Student: The target is a putative bacterial pterin-4-alpha-carbinolamine dehydratase: MATLTQEKCSACNKQSQPANAEEIAELKPQIPEWNLIEVEGEPRLQRTYAFKNFKEALAFTNQIGHLAEAEGHHPALLTEWGKVTVTWWTHTISALHRNDFIMAAKTDEIASSAN

The starting antibody Fv is: VH: EVQLVESGGGLVQPGGSLRLSCAASGFTFRYAWMNWVRQAPGKGLEWVGEIDNEGSDSTTHYAESVKGRFTISRDDSKNSLYLQMNSLKTEDTAVYYCARRQRILPIDPNYKLKPPPWGQGTTVTVSS VL: DIVMTQTPLSLSVTPGQPASISCKSSQSLVTGNGFNILNWVLQKPGQSPQRLIYEASNRYSGVPDRFSGSGSGTDFTLKISRVEAEDVGVYYCMQDLEYLTFGQGTKLEIK

Predicted structure:
């Protein structure tokens, strides 16, 4: 069984196919802490992590930023005092792609390795 | 799989120096905040210091009892944590543990963290 | 520095009976976002420390449900509902709000 954290993001363009409902049902259980939400009718994966202060929240944000640059796939990051909200979706298709699940899993790996 | 292994302990005279190492495996070391904790014979646990992760520029912090004498460092390319101990005193005699520090505060009450790992310890004896 | 004070320092318990350990901090351990940064750690004889409880009341994965933590602010309690032989060792409370500080330890023995 291949884990999402072992996968690399693939190139994605406007012709790439969104993750369908069957694919989402298979992938979502691998990232159980992430919420599947809708923003203006578009699906996104979102998780909030809590920290005891802003310094630690910012350090986590920086690590996700490094991951995003290395994989060529970028999230929305909202860093506040004591928390970071991470949102993954694929803006070129305005939907979820397998890449978003890969990045959510890698985001969880950063969190678990920090602990 | 996740392991922390301390080494470098030994017998040293007061005023001497010793360098401890902690080898990490099974996780991405550069993401971790790391601690040194010690335990004198028959005594409780005492925090020695910490080093922040790469995302926080690897900044160090020390207990007052060791400040100015001990230096914590890390080499993320070698997955290694170090404790340089100078001007050692008999009061520094202890088992020294390295440990990964918890930084994430889970919001979901059903989520259970895996316990951050501890090493097995390395013994430092400061005696004339 | 935040000082952690445990009571009792020694506890002798008949197997199957409950045990309770108190921990008091010199300052509130509540973050600005409402978390109590208090942990419980067990060191079994001849072993490295192992973590039991985080955020005052949450068990780490693998910790038996007979362990429960409670309290907030400056007053915290660890309870063992039914002590077993494997529970012997020294229990420490530990604050992680401002670096780390440990309590003195409470030695739990089976009588």
């Amino acid at each position: 069984m291949a884990t999402l954290t072992q996968e690399k993001c693939s190139a994605c363009n406007k012709q790439s196919q969104p993750a369908n409902a069957e694919e989402i049902a298979e992938l979502k259980p691998q990232i159980p802490e992430w919420n599947l939400i809708e923003v203006e009718g578009e699906p996104r994966l979102q998780r909030t992590y809590a920290f005891k202060n802003f310094k630690e929240a910012l350090a986590f944000t920086n690590q996700i930023g490094h991951l995003a640059e290395a994989e060529g796939h970028h999230p929305a990051l909202l860093t506040e005092w004591g928390k970071v909200t991470v949102t993954w979706w694929t803006h070129t298709i305005s939907a979820l792609h397998r890449n978003d699940f890969i990045m959510a899993a890698k985001t969880d790996e950063i969190a678990s390795s920090a602990n | 799989e996740v392991q922390l292994v301390e080494s470098g302990g030994g017998l040293v005279q007061p005023g001497g120096s010793l360098r401890l190492s902690c080898a990490a495996s099974g996780f991405t070391f550069r993401y971790a905040w790391m601690n040194w904790v010690r335990q004198a014979p028959g005594k409780g646990l005492e925090w020695v210091g910490e080093i922040d992760n790469e995302g926080s520029d690897s900044t160090t912090h020390y207990a007052e009892s060791v400040k100015g004498r001990f230096t914590i460092s890390r080499d993320d390319s070698k997955n290694s944590l170090y404790l340089q101990m100078n001007s050692l005193k008999t009061e520094d005699t202890a088992v020294y543990y390295c440990a990964r520090r918890q930084r994430i505060l889970p919001i979901d009450p059903n989520y259970k963290l895996k316990p951050p790992p501890w090493g097995q310890g390395t013994t430092v004896t400061v005696s004339s | 520095d935040i000082v952690m004070t445990q009571t009792p320092l020694s506890l002798s318990v008949t197997p199957g009976q409950p045990a309770s350990i108190s921990c008091k901090s010199s300052q509130s351990l509540v973050t600005g976002n409402g978390f109590n940064i208090l942990n419980w750690v067990l060191q079994k004889p001849g072993q490295s420390p192992q973590r039991l409880i985080y955020e005052a009341s949450n068990r780490y994965s693998g910790v038996p449900d007979r362990f429960s933590g409670s309290g907030s602010g400056t007053d915290f309690t660890l309870k063992i509902s039914r002590v077993e032989a494997e529970d012997v060792g020294v229990y420490y409370c530990m604050q992680d709000l401002e670096y780390l500080t440990f309590g003195q330890g409470t030695k739990l023995e089976i009588k």

Where do they meet?

Tutor: The site spans two target helices, around Lys55 to His66 and Glu109 to Ala114, the strand from Thr48 to Ala50, and loop residues including Phe51, Lys52, Trp81 and Asn115. Antibody residues are marked VH or VL, unmarked residues are the target's, and numbering is sequential along each chain. All structures and binding changes here are predictions, not measurements.

Student: In CDR-H3, VH Ile104 touches target Phe51, Ala111 and Asn115, and VH Pro116 touches Asn115. How would VH Ile104Val with VH Pro116Ala change the interaction?

Tutor: It is predicted to strengthen, so both carry forward. Valine keeps a backbone hydrogen bond to Asn115 and nestles against Tyr49, Phe51 and Ala111, while alanine only grazes Asn115. Smaller side chains may seat the loop better, though neither mutation can be credited alone.

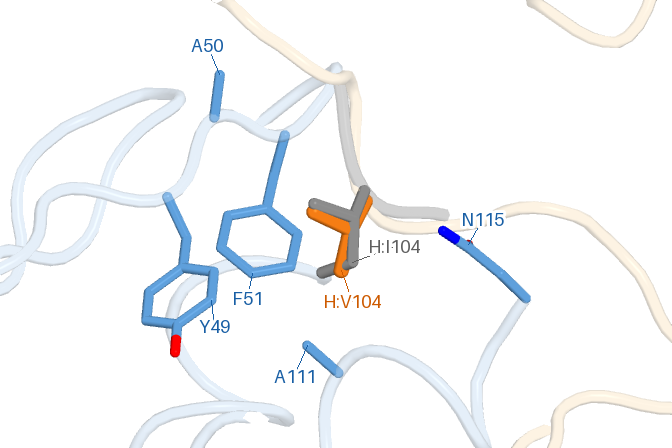
VH Ile104Val, old side chain gray and new orange, with target Tyr49, Phe51, Ala111 and Asn115 in blue. Dashes in these pictures mark polar contacts in a single prediction; the text follows the consensus of the predictions, so the two can differ.

Student: VH Arg101 lies near target Lys52, another positive charge. After VH Arg101Ser, does binding go down?

Tutor: No, predicted binding rises sharply, making this the best design so far. Serine merely brushes Ala114 and Asn115, so the gain probably comes from relieving repulsion.

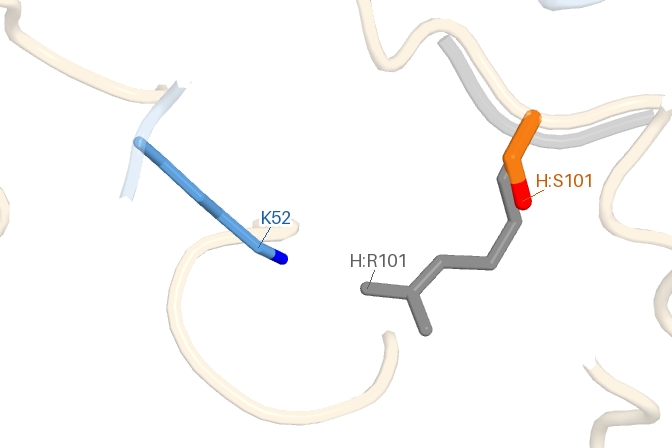
VH Arg101Ser beside target Lys52.

Student: The backbones of VH Gly55 in CDR-H2 and VL Leu97 in CDR-L3 hydrogen-bond to target Asn62 and Lys52, respectively. Is binding impaired by VH Gly55Asn with VL Leu97Arg?

Tutor: Yes, severely, in the prediction. Asparagine reaches Ala59, Gln63 and His66, but both backbone bonds disappear. Arginine may also bring back repulsion near Lys52.

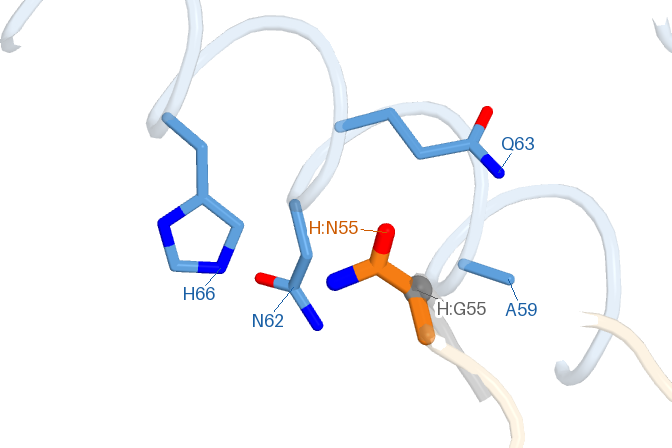
VH Gly55Asn with target Ala59, Asn62, Gln63 and His66.

Student: VH Asp52 forms a salt bridge with target Lys55, and VH Gln102 rests against Asn115. What would VH Asp52Glu with VH Gln102Asn do?

Tutor: They would weaken predicted binding. Both contacts survive, but VH Phe27 and VH Trp33 lose contacts with the helices. Perhaps the altered side-chain lengths shift the fit.

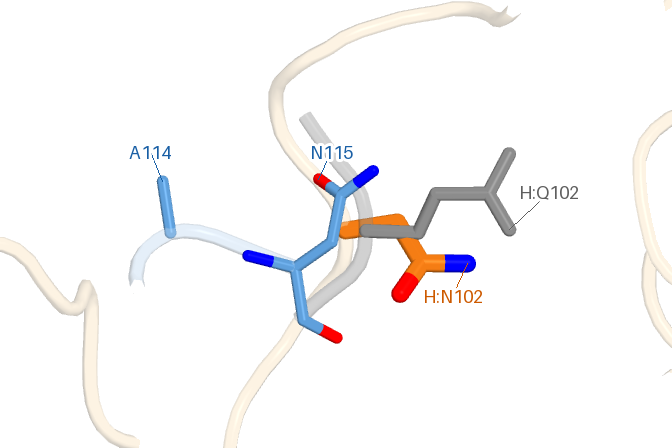
VH Gln102Asn with target Ala114 and Asn115.

Student: VH Arg100 touches target Ser113 and hydrogen-bonds to Asn115's backbone. VL Asn33, in CDR-L1, touches Trp81 and bonds to the backbones of Phe51 and Gly82. After VH Arg100Asn and VL Asn33Thr, does binding fall?

Tutor: Yes, modelled binding falls steeply. The new asparagine bonds to Ser113's backbone, while threonine keeps only the Trp81 contact. Losing the original hydrogen bonds plausibly loosens both chains.

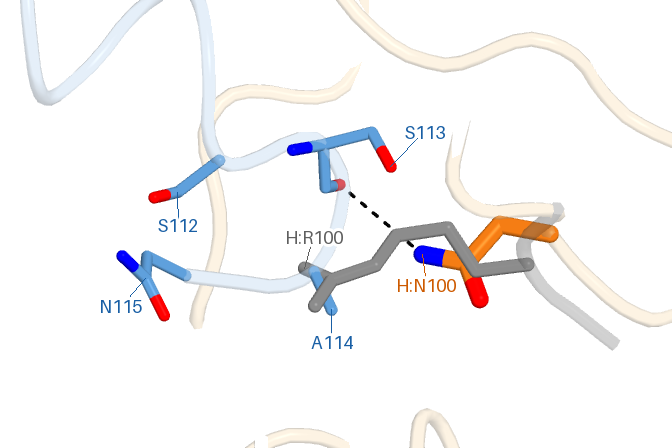
VH Arg100Asn with target Ser112 through Asn115.

Student: VH Glu54 hydrogen-bonds to target Gln63. Is binding impaired by VH Glu54His?

Tutor: Yes, the predicted loss is large. Histidine lies against Lys55 instead, suggesting that glutamate's reach and ability to accept a hydrogen bond suit Gln63.

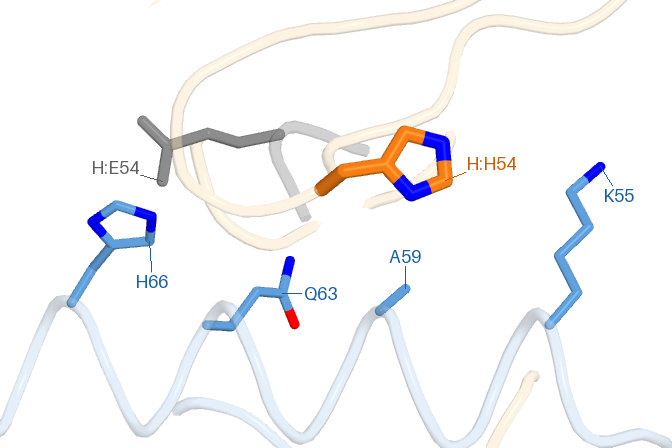
VH Glu54His with target Lys55, Ala59, Gln63 and His66.

Student: VH Thr28, in CDR-H1, hydrogen-bonds to target Glu109 and Ser113, and VL Phe35 touches Ala50. How would VH Thr28Asn with VL Phe35Met change the interaction?

Tutor: It is expected to weaken greatly. The backbone bond to Ser113 and the Ala50 contact persist, but the Glu109 bond goes. Either threonine's hydroxyl or phenylalanine's rigid ring could matter.

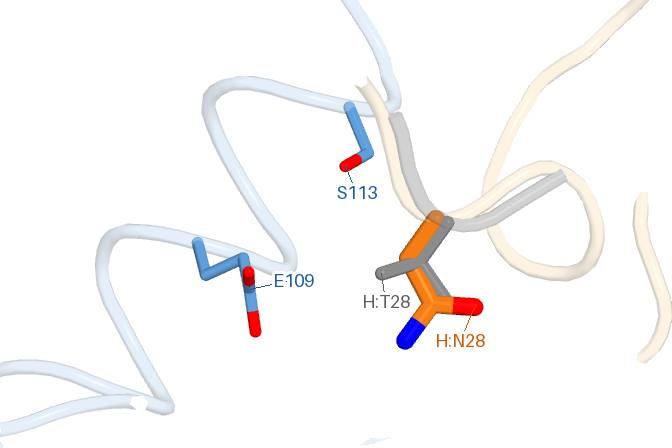
VH Thr28Asn with target Glu109 and Ser113.

Student: VH Arg100 contacts target Ser113 and Asn115, and VL Ile37 contacts Lys52. After VH Arg100Tyr and VL Ile37Tyr, does binding drop?

Tutor: Yes, computed binding drops a long way. VL Tyr37 adds a hydrogen bond to Lys52's backbone, but VH Tyr100 finds no lasting contact. Both replacements for this arginine lose Asn115, hinting that its reach matters, though neither comes alone.

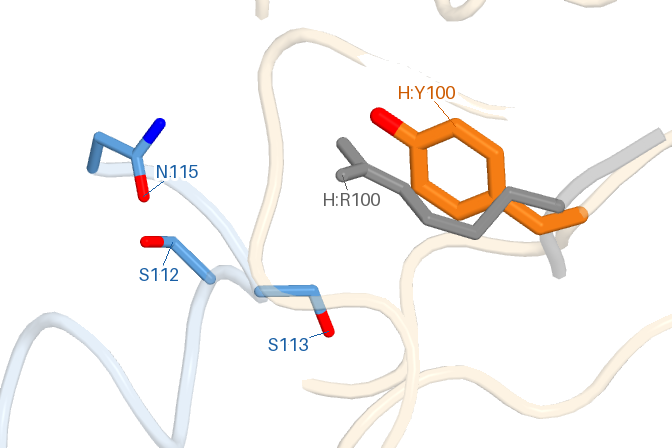
VH Arg100Tyr with target Ser112, Ser113 and Asn115.

Student: VH Glu54 bonds to target Gln63, while VH Arg103, near Lys52, makes a salt bridge with Glu56 and backbone bonds to Ala114 and Asn115. Is binding impaired by VH Glu54Tyr with VH Arg103Gln?

Tutor: Yes, heavily, as modelled. Tyrosine moves to Lys55 and Ala59, and glutamine retains only Ala114. The lost polar contacts probably outweigh any relief from removing a positive charge near Lys52.

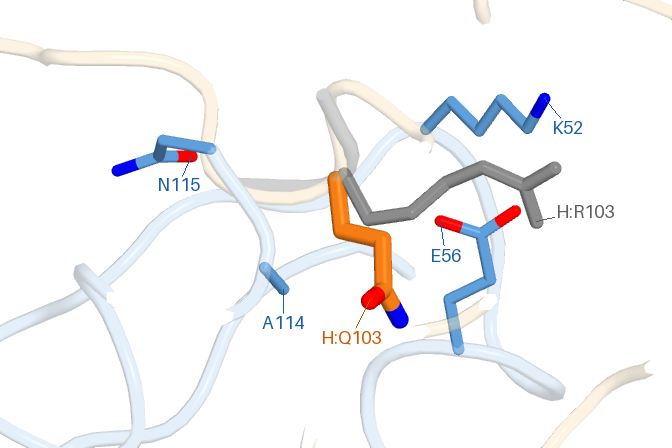
VH Arg103Gln with target Lys52, Glu56, Ala114 and Asn115.

Student: VH Tyr31 lies against target Gln63, Ile110 and Ser113. How would VH Tyr31Leu change binding?

Tutor: It would greatly weaken predicted binding. No reliable pose emerges, so the new contacts are unknown. The broad aromatic ring may bridge the two helices in a way leucine cannot.

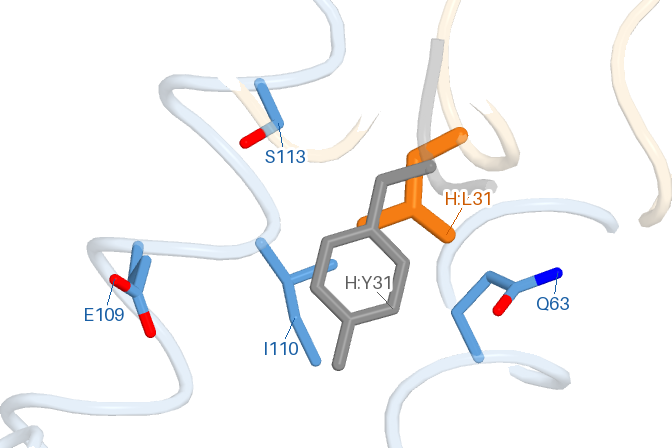
VH Tyr31Leu with target Gln63, Glu109, Ile110 and Ser113.

Student: VH Ser56 skims target Lys55 and Ala59, and VL Asp96 holds Lys52 through a salt bridge and a backbone bond. After VH Ser56Ala and VL Asp96Asn, does binding go down?

Tutor: No, it is predicted to go up, and both join the best design so far. Asparagine keeps the backbone bond and replaces the salt bridge with a hydrogen bond, so a neutral partner seems sufficient for Lys52. Alanine hardly reaches Ala59, but neighbouring VH Glu54 and VH Gly55 gain contacts with Gln63. Either mutation could be responsible.

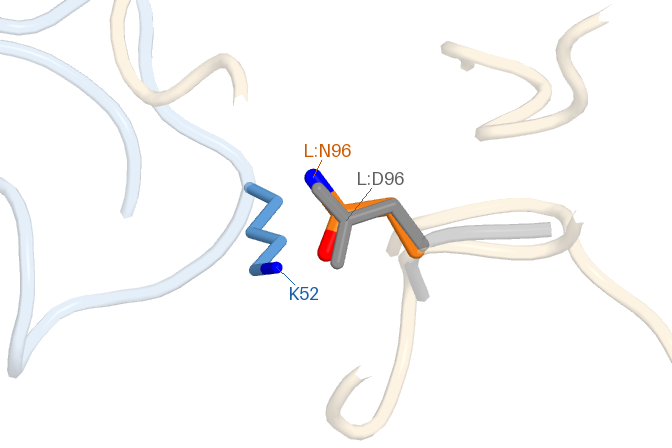
VL Asp96Asn beside target Lys52.

Student: VH Ala32 just grazes target Ser113 and Ala114, as VL Gly32 does Trp81. Is binding impaired by VH Ala32Leu with VL Gly32Thr?

Tutor: Yes, the prediction is far worse. The antibody's placement becomes uncertain, so contacts cannot explain why. Larger residues might distort these loops.

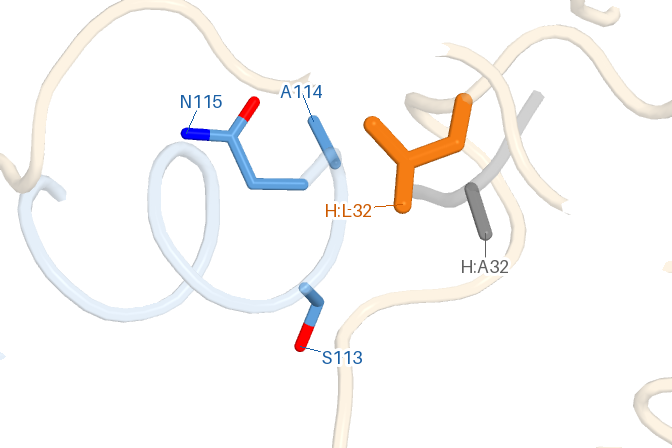
VH Ala32Leu, overlaid on the earlier design's pose, with target Ser113, Ala114 and Asn115.

Student: VH Gly55's backbone bonds to target Asn62 and Gln63. VH Leu105 pairs with Ala50's backbone and lies along Ala50, Phe51 and Lys52. How would VH Gly55Ile with VH Leu105Phe change the interaction?

Tutor: It is expected to weaken. Phenylalanine keeps leucine's contacts, and isoleucine touches Ala59, Asn62, Gln63 and His66 without glycine's hydrogen bonds. VH Asp52 loses its salt bridge and VH Glu54 its hydrogen bond, suggesting that bulk displaces CDR-H2.

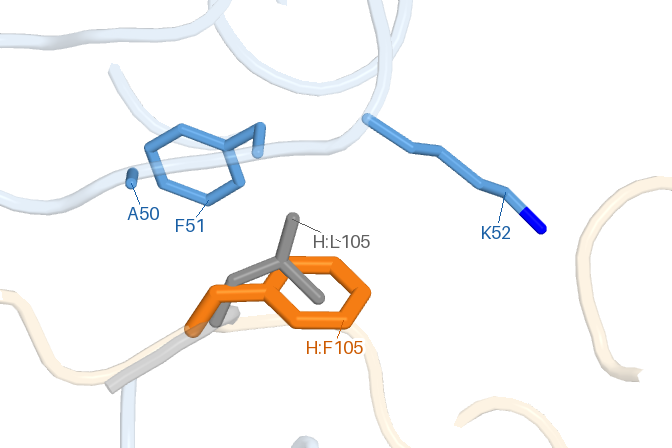
VH Leu105Phe with target Ala50, Phe51 and Lys52.

Student: VH Asp52 pairs with target Lys55. After VH Asp52Thr, does binding decline?

Tutor: Yes, predicted binding declines sharply. Threonine makes no stable contact, and VH Glu54 lets go of Gln63. The charge pair probably helps position this loop.

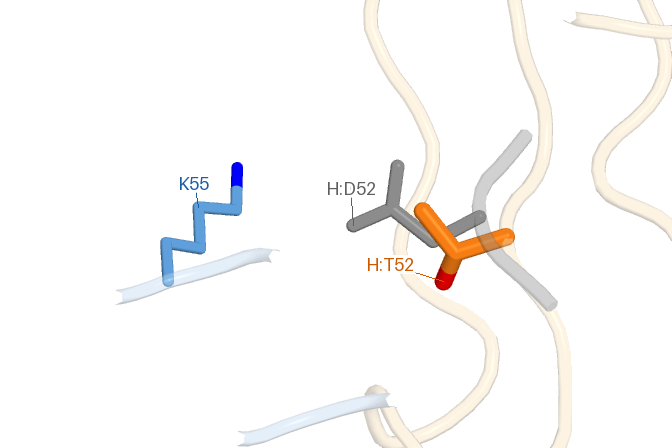
VH Asp52Thr beside target Lys55.

Student: VH Ser58 has no consistent target contact, while VH Leu105 spans Ala50 to Lys52. Is binding impaired by VH Ser58Tyr with VH Leu105Val?

Tutor: Yes, the computed loss is large. Tyrosine finds no steady partner either, and valine keeps Ala50 and Phe51 but misses Lys52. Valine may be too short, although tyrosine could act indirectly.

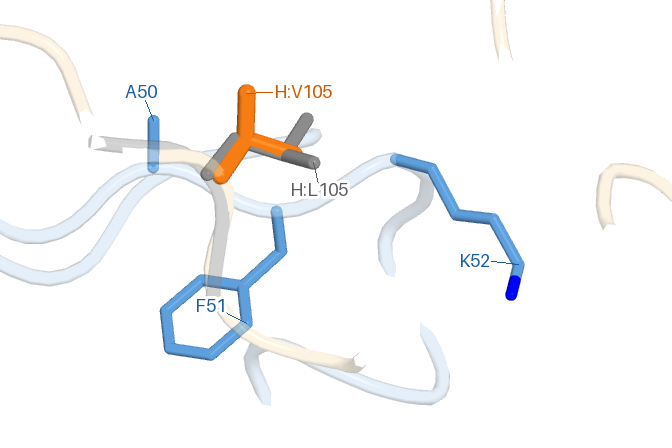
VH Leu105Val with target Ala50, Phe51 and Lys52.

Student: VH Glu54 touches and bonds to target Gln63, and VH Ser101 brushes Ala114 and Asn115. What would VH Glu54His with VH Ser101Met do?

Tutor: They would make predicted binding much weaker. There is no dependable pose to interpret. The histidine is already damaging alone, so methionine's share is unclear.

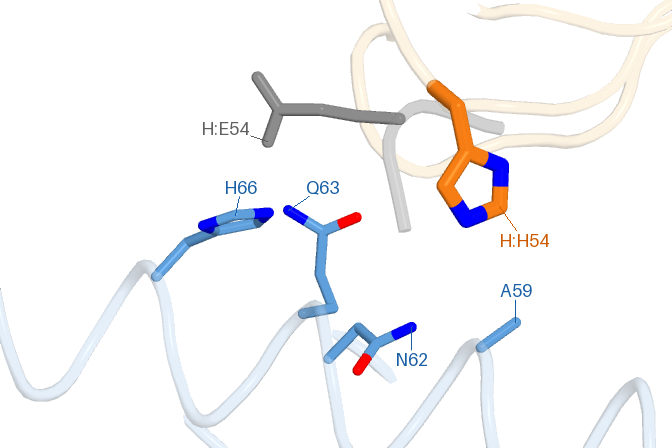
VH Glu54His, overlaid on the earlier design's pose, with target Ala59, Asn62, Gln63 and His66.

Student: Which design is best overall?

Tutor: The one carrying VH Ser56Ala, VH Arg101Ser, VH Ile104Val, VH Pro116Ala and VL Asp96Asn. It ranks far above the start, with a confidently predicted interface: VH: EVQLVESGGGLVQPGGSLRLSCAASGFTFRYAWMNWVRQAPGKGLEWVGEIDNEGADSTTHYAESVKGRFTISRDDSKNSLYLQMNSLKTEDTAVYYCARSQRVLPIDPNYKLKPAPWGQGTTVTVSS VL: DIVMTQTPLSLSVTPGQPASISCKSSQSLVTGNGFNILNWVLQKPGQSPQRLIYEASNRYSGVPDRFSGSGSGTDFTLKISRVEAEDVGVYYCMQNLEYLTFGQGTKLEIK

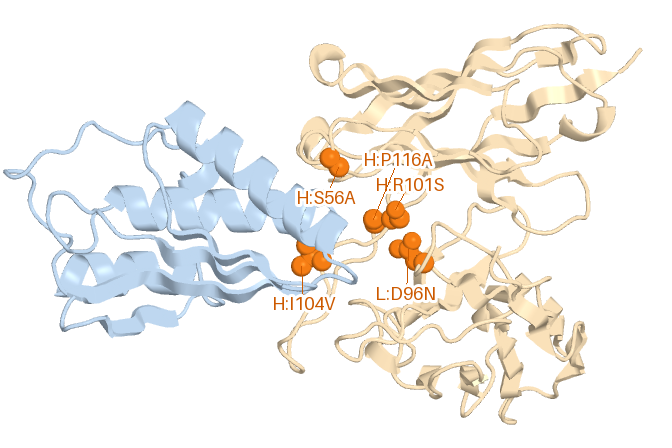
The final complex, target pale blue and antibody pale orange, with side chains that differ from the start as orange spheres.

Student: What does this target want from a binder?

Tutor: Along the helices, the predictions favor aromatic VH Tyr31, acidic VH Asp52 facing Lys55, and VH Glu54 hydrogen-bonding to Gln63. They also favor small, neutral serine over arginine at VH 101. Single mutations support each of these.

Paired mutations give more tentative support to compact, hydrophobic VH Val104 and longer VH Leu105 around Phe51, and to VH Arg100 and VH Arg103 reaching Asn115 and Glu56. The same goes for hydrogen bonding from VH Thr28, VL Asn33 and VL Asn96.

Avoid extra positive charge near Lys52, added bulk at VH Gly55, VH Ala32 or VL Gly32, and trading CDR-H2's hydrogen bonds for packing.